# Recognition of a MarR-family regulator by a helical minibinder

A helical protein surface that mixes leucines, methionines and aromatic rings with charged groups poses a double problem. A partner has to cover the nonpolar patches while leaving each polar group either solvated or paired. Here that surface belonged to a MarR-family DNA-binding transcriptional regulator from Alphaproteobacteria, and the partner was an 84-residue minibinder.

Target sequence: MRPFGLTNGQLSLMMALNRSEPPAIGRLAPFLGMDPSTLTAAVKPLSRRGLLVVEPDPDDGRSRLLRITPEGVSLLREAAEAWREAHAELDSALPAGLPAELRDGLALLADLP

Starting binder: SDEDEEEEIDLMKEIAEALADVARKYPNPEDLIRGVLEVLRKHKEKIKKFPNLAFYLMNKDEGPLGIILQYYLTPMFLEKVAKQ

In silico complex, binder last:
């Protein structure tokens, strides 16, 4: 089932925006490993769908901030549910014990403030 | 601060290069995964300071490593959203 019309890059962008302070669009691209033009192109369809907004930075009028919308957060919650349903297949393709090692080892990347 | 952002970007590039070296050295998935985890463990304290590294790594690699990272990291971040 095609869950939500999102590329993996768009999903990771929306997950990266789940933070207390919205990042500046011009600073975010290198953190996502993207060229600025690639990031801008990924943002436009999401903004048109109401999943994120581009706002002026109140502290710098030439800068733009990206903020996930409540609709965007709701979509991520639906994606979490679909992901849990589809999740088992790679675990069974790996040697026993390795999925647990991966989850333990990769948690340090996800357990950030 | 600009200095913290530069430090994070430099760390992300350093780690991405180390992971690319592991991927070239170990085509076998078990060895690749353990090499990856060793690189991450060696940088553990720096990684804790820099929240964007996961997203950089998931987007940067298009091969088998990127697939593994996306598969295992994505649900960890989605669970955080579901619990807010």
């Amino acid at each position: 089932m095609r869950p939500f019309g999102l590329t993996n890059g768009q999903l990771s962008l929306m997950m990266a925006l789940n933070r207390s302070e919205p990042p500046a669009i011009g600073r975010l691209a290198p953190f996502l490993g993207m060229d600025p033009s690639t990031l801008t192109a990924a943002v436009k369809p999401l903004s048109r769908r109401g999943l994120l907004v581009v706002e002026p930075d109140p502290d710098d009028g030439r800068s733009r901030l990206l903020r996930i919308t409540p609709e965007g957060v709701s979509l991520l919650r639906e994606a979490a549910e679909a992901w849990r349903e589809a999740h088992a297949e790679l675990d069974s393709a790996l040697p026993a014990g390795l999925p647990a090692e991966l989850r333990d080892g990769l948690a340090l990347l996800a357990d950030l403030p | 601060s600009d200095e913290d952002e530069e430090e994070e970007i430099d760390l992300m590039k350093e780690i991405a290069e180390a992971l690319a070296d592991v991927a070239r050295k170990y085509p076998n998935p078990e060895d690749l995964i353990r090499g990856v985890l060793e690189v991450l463990r060696k940088h553990k304290e720096k990684i804790k300071k820099f929240p964007n590294l996961a997203f950089y790594l998931m987007n940067k690699d298009e091969g088998p490593l990127g697939i593994i990272l996306q598969y295992y990291l994505t649900p960890m971040f989605l669970e955080k959203v579901a619990k807010q």

All structures and all effects on binding were computed predictions, with nothing measured. Each variant was made from, and compared with, the best design so far, called the incumbent.

## The C-terminal region and the approach to the third helix

For binding to the target, L73V + Q84D was predicted to be harmful. Valine at position 73 of the binder's fourth helix still touched target Leu106 and Leu109. At the binder's C-terminus, Asp84 formed a salt bridge with target Arg77, replacing the hydrogen bonds that Gln84 had made to that residue and to target Asn18. The new ion pair evidently did not rescue the variant, although the cost could not be assigned to either mutation.

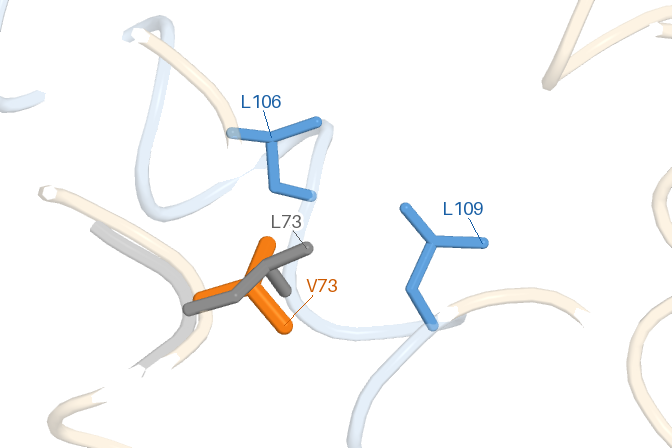
L73V beside target Leu106 and Leu109, with the old side chain in gray, the new one in orange and target residues in blue. Dashes in these pictures mark polar contacts in a single prediction; the description keeps to bonds found in a majority of the models.

With F55N, the binder was expected to grip the target far worse. Phe55, in the binder's third helix, had rested on target Met15, Ala16 and Leu32, and without it no reliable binding arrangement emerged. A small polar amide was probably a poor substitute for a broad ring on this nonpolar patch.

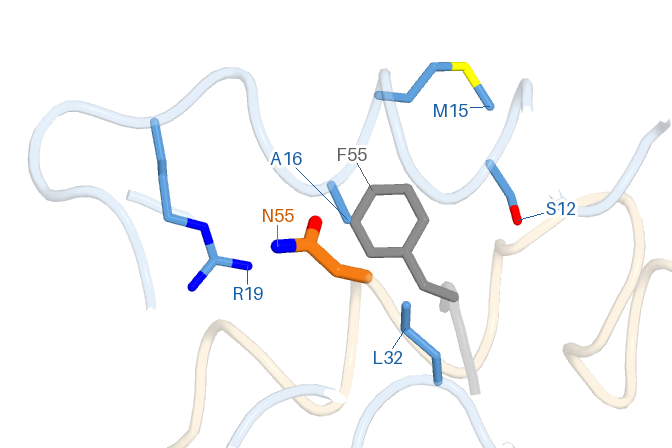
F55N laid onto the earlier design's pose, with target Ser12, Met15, Ala16, Arg19 and Leu32.

When F50L was made, predicted binding was better, and this variant became the incumbent. Position 50 lay in the loop before the binder's third helix, where both side chains only grazed target Leu112. Elsewhere, binder Leu37 traded target Leu106 for Leu102, and binder Tyr56 lost touch with target Phe31. These shifts offered no clear explanation for the gain.

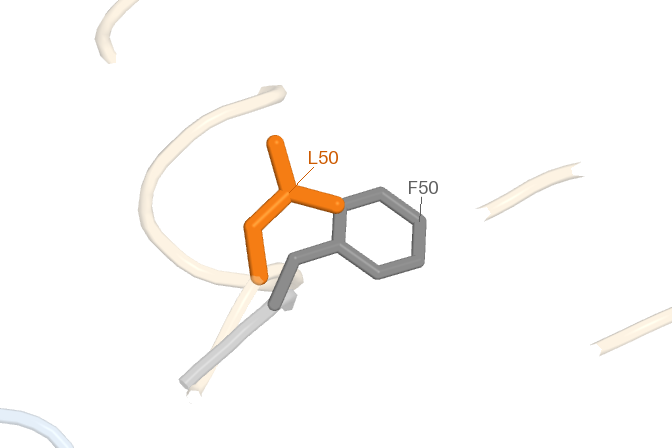
F50L, with no target residue close enough to be drawn.

## The surfaces around target Trp83 and Phe31

The sequence containing L78F was predicted to bind the target more loosely. Leu78, in the binder's fourth helix, occupied a pocket formed by target Met15, Leu76, Ala79, Ala80 and Trp83. Phenylalanine kept these neighbors and also reached target Leu11, but binder Gln84 lost its hydrogen bond to target Asn18. The ring may have suited the pocket's shape less well despite touching more of it.

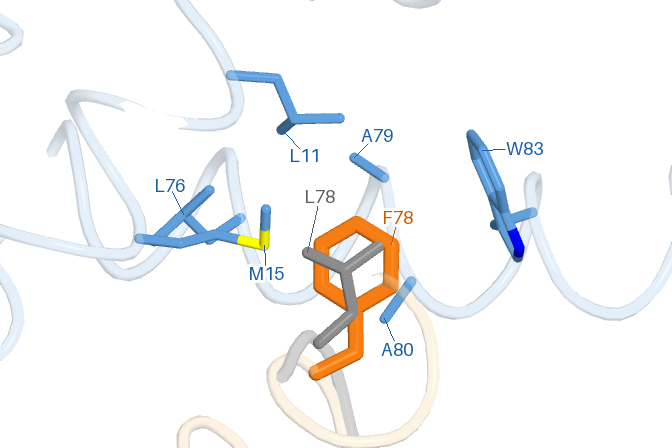
L78F among target Leu11, Met15, Leu76, Ala79, Ala80 and Trp83.

Binding with Q70N was predicted to hold, and the incumbent was retained. Gln70, in the binder's fourth helix, had hydrogen-bonded to target Asn8, whereas the shorter asparagine merely brushed target Trp83. That bond apparently contributed little, as is common when water can serve as an alternative partner.

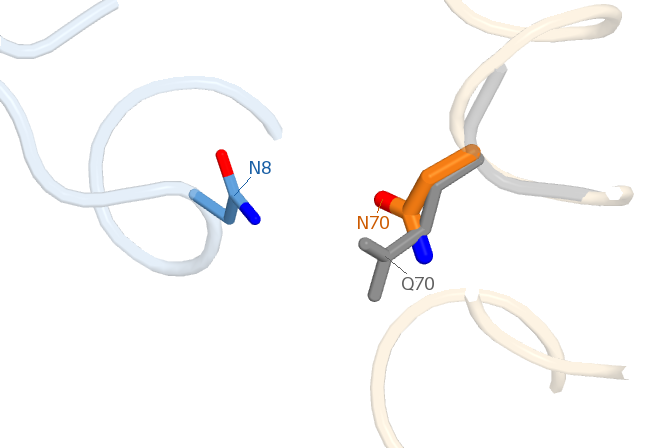
Q70N near target Asn8.

The model suggested that L50I + Y56F left affinity for the target lower than before. In the binder's loop, Ile50 gave up the marginal contact with target Leu112. In its third helix, Phe56 kept the tyrosine's contact with target Gly33 and added target Phe31, while binder Ile68 parted from target Leu102. The contacts did not reveal whether the new branching at position 50 or the missing hydroxyl at 56 was responsible.

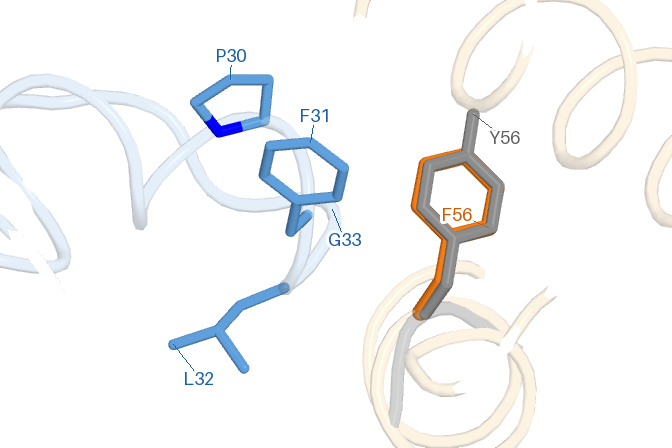
Y56F beside target Pro30, Phe31, Leu32 and Gly33.

## The target's C-terminal helices and the patch at Pro30

For target binding, Y71K + M76E was computed to be very harmful. In the binder's fourth helix, Tyr71 had leaned on target Leu90, and Met76 on target Arg103, Leu106, Ala107 and Ala110. The variant yielded no dependable model of the complex. Both mutations put charges where hydrophobic packing had been, and the cost of removing water from them was a plausible cause, even with an arginine nearby.

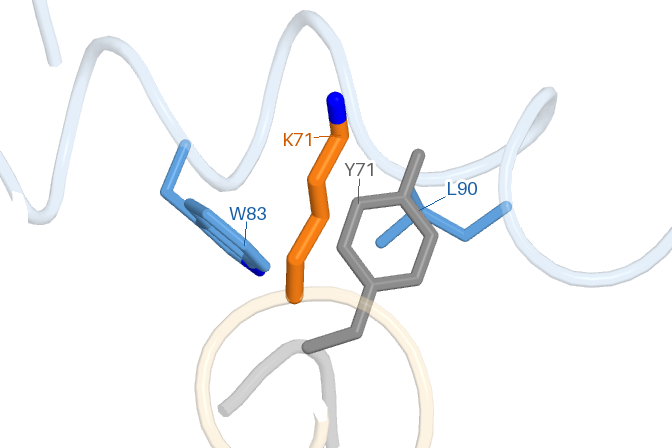
Y71K laid onto the earlier design's pose, with target Trp83 and Leu90.

With L37Q + L40R, the predicted grip on the target was much weaker. Leu37, in the binder's second helix, had lain against target Glu101, Leu102 and Gly105, while binder Leu40 lightly touched target Gly105, Leu106, Leu108 and Leu109. Again the binder could not be placed with confidence. This leucine-rich stretch seemed to need a nonpolar partner, although the mutations might also have disturbed the binder's own fold.

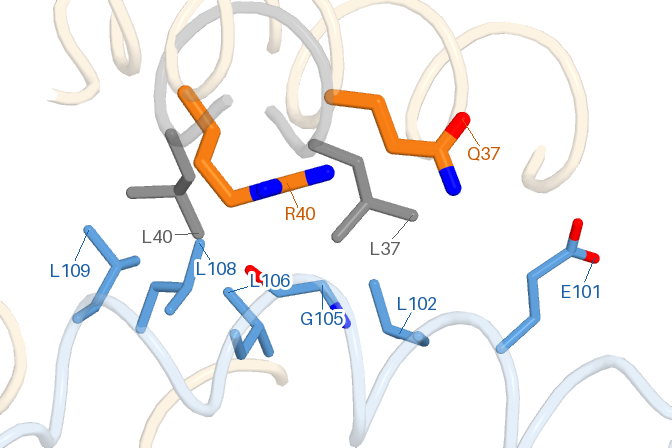
L37Q + L40R facing target Glu101, Leu102, Gly105, Leu106, Leu108 and Leu109.

If I9E was made, binding was expected to be poorer. Ile9, in the binder's first helix, had covered target Pro30 and Phe31, while glutamate only skimmed the proline. Neither ring offered a good partner for a carboxylate, so the loss probably reflected hydrophobic contact surrendered without compensation.

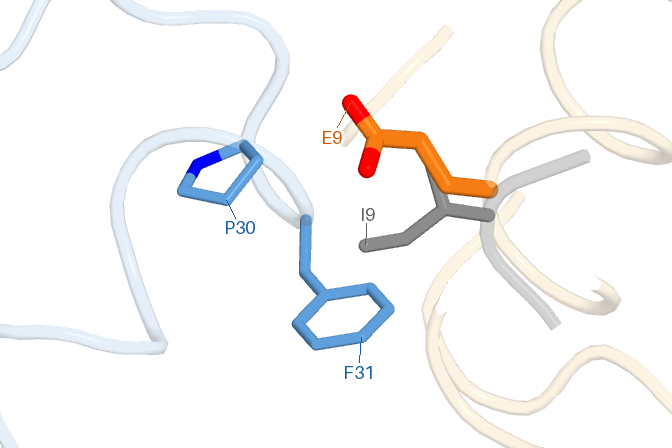
I9E beside target Pro30 and Phe31.

## The fourth helix against target Met15 and Leu106

The sequence containing L78M bound the target more loosely in the prediction. Binder Met78 touched target Leu76 and Ala80 but lost target Met15, Ala79 and Trp83, and the hydrogen bond from binder Gln84 to target Asn18 disappeared again. Hydrophobicity alone thus seemed insufficient. Like the ring, the flexible, unbranched chain apparently matched the pocket less well than leucine.

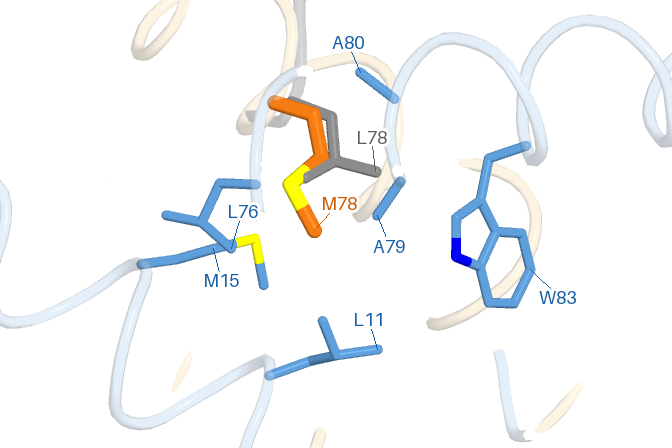
L78M with target Leu11, Met15, Leu76, Ala79, Ala80 and Trp83.

Predicted binding with L65A + M76E worsened sharply. Position 65, in the binder's fourth helix, had no persistent target contact as either residue. Binder Glu76 abandoned all of the methionine's packing, the binder shifted on the target, and its Tyr72 lost a hydrogen bond to target Asp91. Glutamate at 76 had now appeared in both this large loss and an earlier one, which made it a suspect, but it was never tested alone.

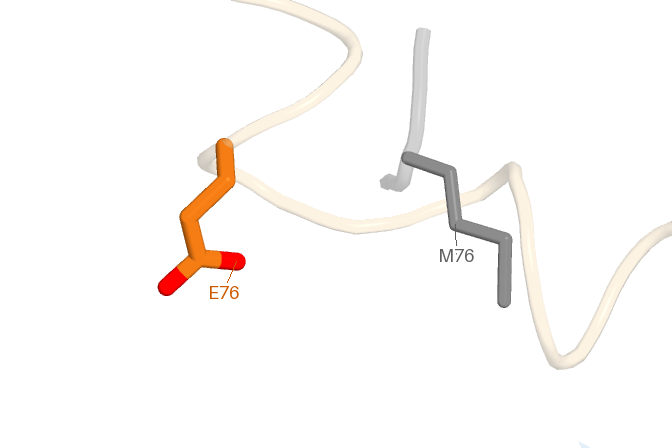
M76E with the old binder laid onto the new pose, and no target residue close enough to be drawn.

The model placed the affinity of L73V + L78I far below the incumbent's. Binder Val73 again retained target Leu106 and Leu109. Binder Ile78 touched target Leu76, Arg77 and Ala80, but no longer Met15, Ala79 or Trp83. Both mutations moved branching next to the backbone, which can alter reach and is less favorable in a helix. The lost contacts pointed toward position 78 without excluding a cost at 73.

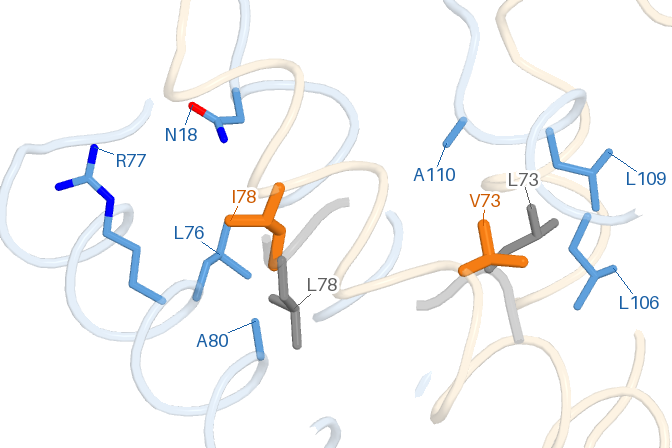
L73V + L78I with target Asn18, Leu76, Arg77, Ala80, Leu106, Leu109 and Ala110.

## The third helix and the target's N-terminal surface

For binding to the target, F55M was predicted to be detrimental. Binder Met55 kept target Met15 but lost target Ala16 and Leu32, and binder Phe77 also separated from Met15. The penalty was smaller than with asparagine, suggesting that nonpolar character preserved part of the interaction while the ring's breadth supplied the rest.

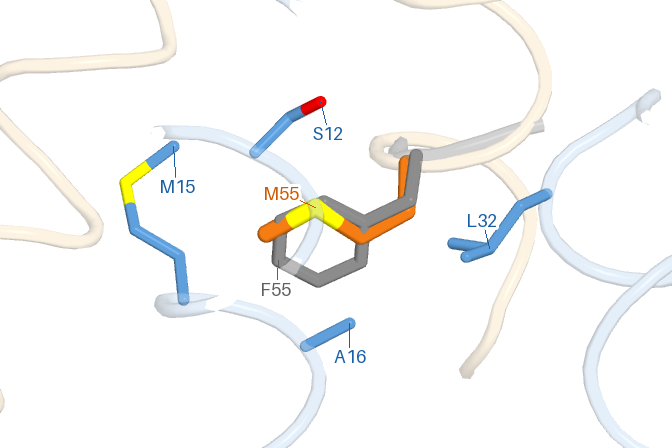
F55M beside target Ser12, Met15, Ala16 and Leu32.

With N52Q, the binder was expected to grip about as well as before, and the mutation was not kept. At the start of the binder's third helix, glutamine preserved the contact with target Phe31 but dropped the asparagine's hydrogen bond to target Arg19. This bond, too, appeared dispensable.

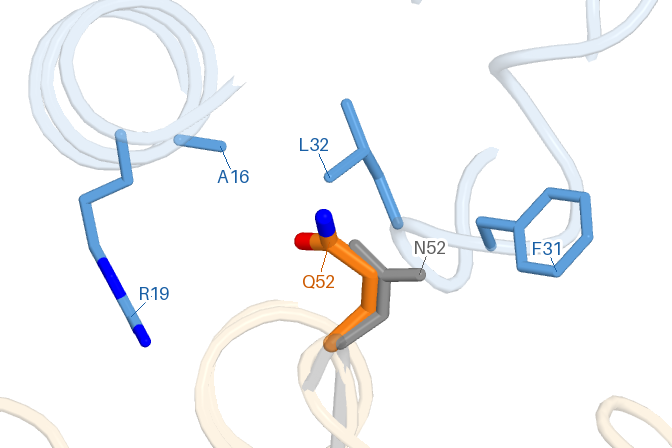
N52Q with target Ala16, Arg19, Phe31 and Leu32.

When N59D + L78I was made, binding was predicted to be far poorer. Binder Asn59 had hydrogen-bonded to the backbone of target Leu32 and touched target Met34. Aspartate, which lacks the amide's hydrogen-bond donor, bonded to target Thr7 instead. Binder Ile78 retained only target Met15, and the whole binder moved, breaking the salt bridges from its Asp2 and Glu5 to target Arg27. Either mutation could have driven the displacement.

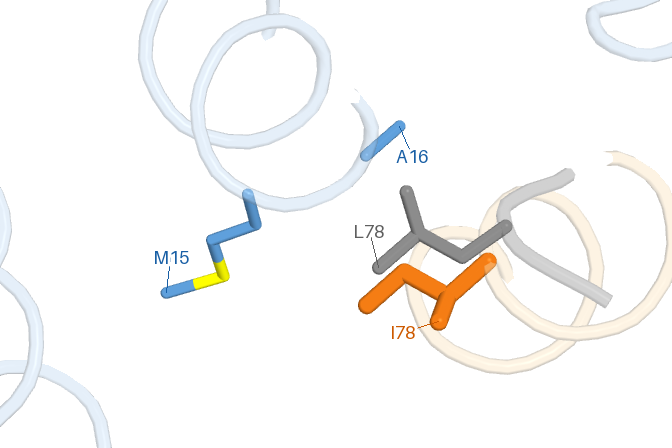
L78I with the old binder laid onto the new pose, near target Met15 and Ala16.

## The two ends of the interface

The sequence containing M76W was computed to bind less tightly. Binder Trp76 kept target Ala107 and Ala110 but lost target Arg103 and Leu106. Binder Phe77 and Lys80 also lost their packing and hydrogen bond, respectively, with target Ala110. The rigid indole probably could not follow a surface to which methionine had adapted.

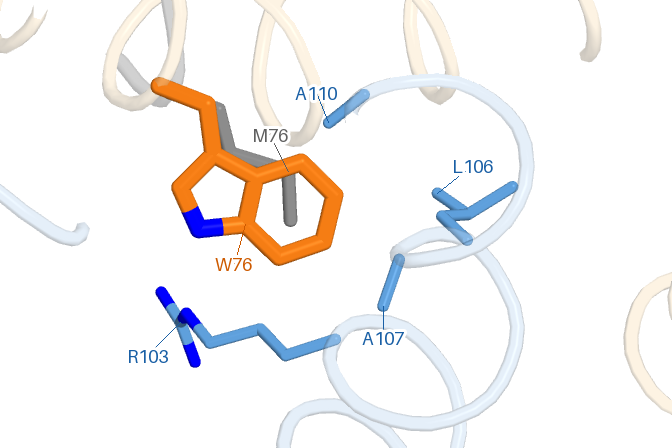
M76W against target Arg103, Leu106, Ala107 and Ala110.

Binding with D2E held steady in the prediction, so the incumbent stayed. Asp2, near the binder's N-terminus, had formed a salt bridge with target Arg27, whereas glutamate found no lasting partner. An ion pair at an exposed helix end was evidently worth little here.

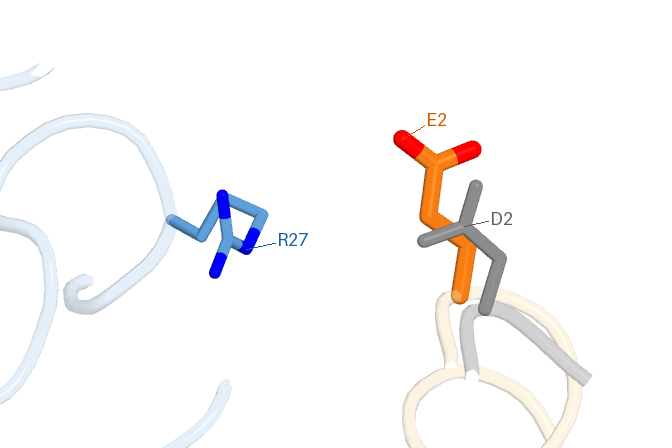
D2E near target Arg27.

The model suggested that E79R + V81I left affinity higher than before, and the pair was adopted. In the binder's fourth helix, Arg79 gave up the glutamate's salt bridge with target Arg84 and made no stable target contact. Binder Ile81 kept the valine's contacts with target Asn18 and Leu76 and extended to target Met15, which binder Phe77 ceased to touch. Better filling by the extra carbon was a plausible explanation, but neither mutation was examined separately.

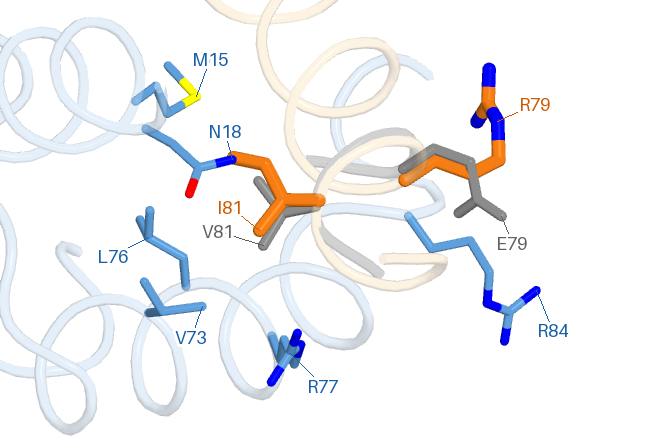
E79R + V81I with target Met15, Asn18, Val73, Leu76, Arg77 and Arg84.

## What the target asked of a binder

The best design overall carried F50L + E79R + V81I. It had a confidently modelled interface and was predicted to bind far better than the starting binder.

Final binder: SDEDEEEEIDLMKEIAEALADVARKYPNPEDLIRGVLEVLRKHKEKIKKLPNLAFYLMNKDEGPLGIILQYYLTPMFLRKIAKQ

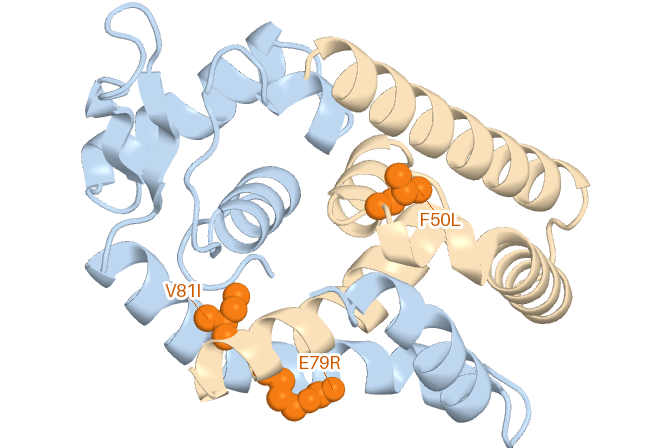
The final complex, with the target in pale blue, the binder in pale orange and side chains that differ from the start as orange spheres.

The predictions favored nonpolar side chains of matching shape. Around target Met15, the binder did best with an aromatic ring at 55 and with leucine at 78, where phenylalanine and methionine both fell short. Binder Ile9 suited target Pro30 and Phe31, and flexible Met76 suited the surface around target Leu106. Leucine was preferred to phenylalanine at binder position 50, for reasons that remained unclear.

Paired mutations gave more tentative support for keeping binder Leu37, Leu40, Tyr71, Leu73 and Asn59, and for combining Arg79 with Ile81. The polar contacts of binder positions 2, 52 and 70 could each be lost with little predicted effect. Above all, the predictions argued against placing polar or charged groups on the hydrophobic patches, and against assuming that a larger or merely similar nonpolar side chain would fit as well.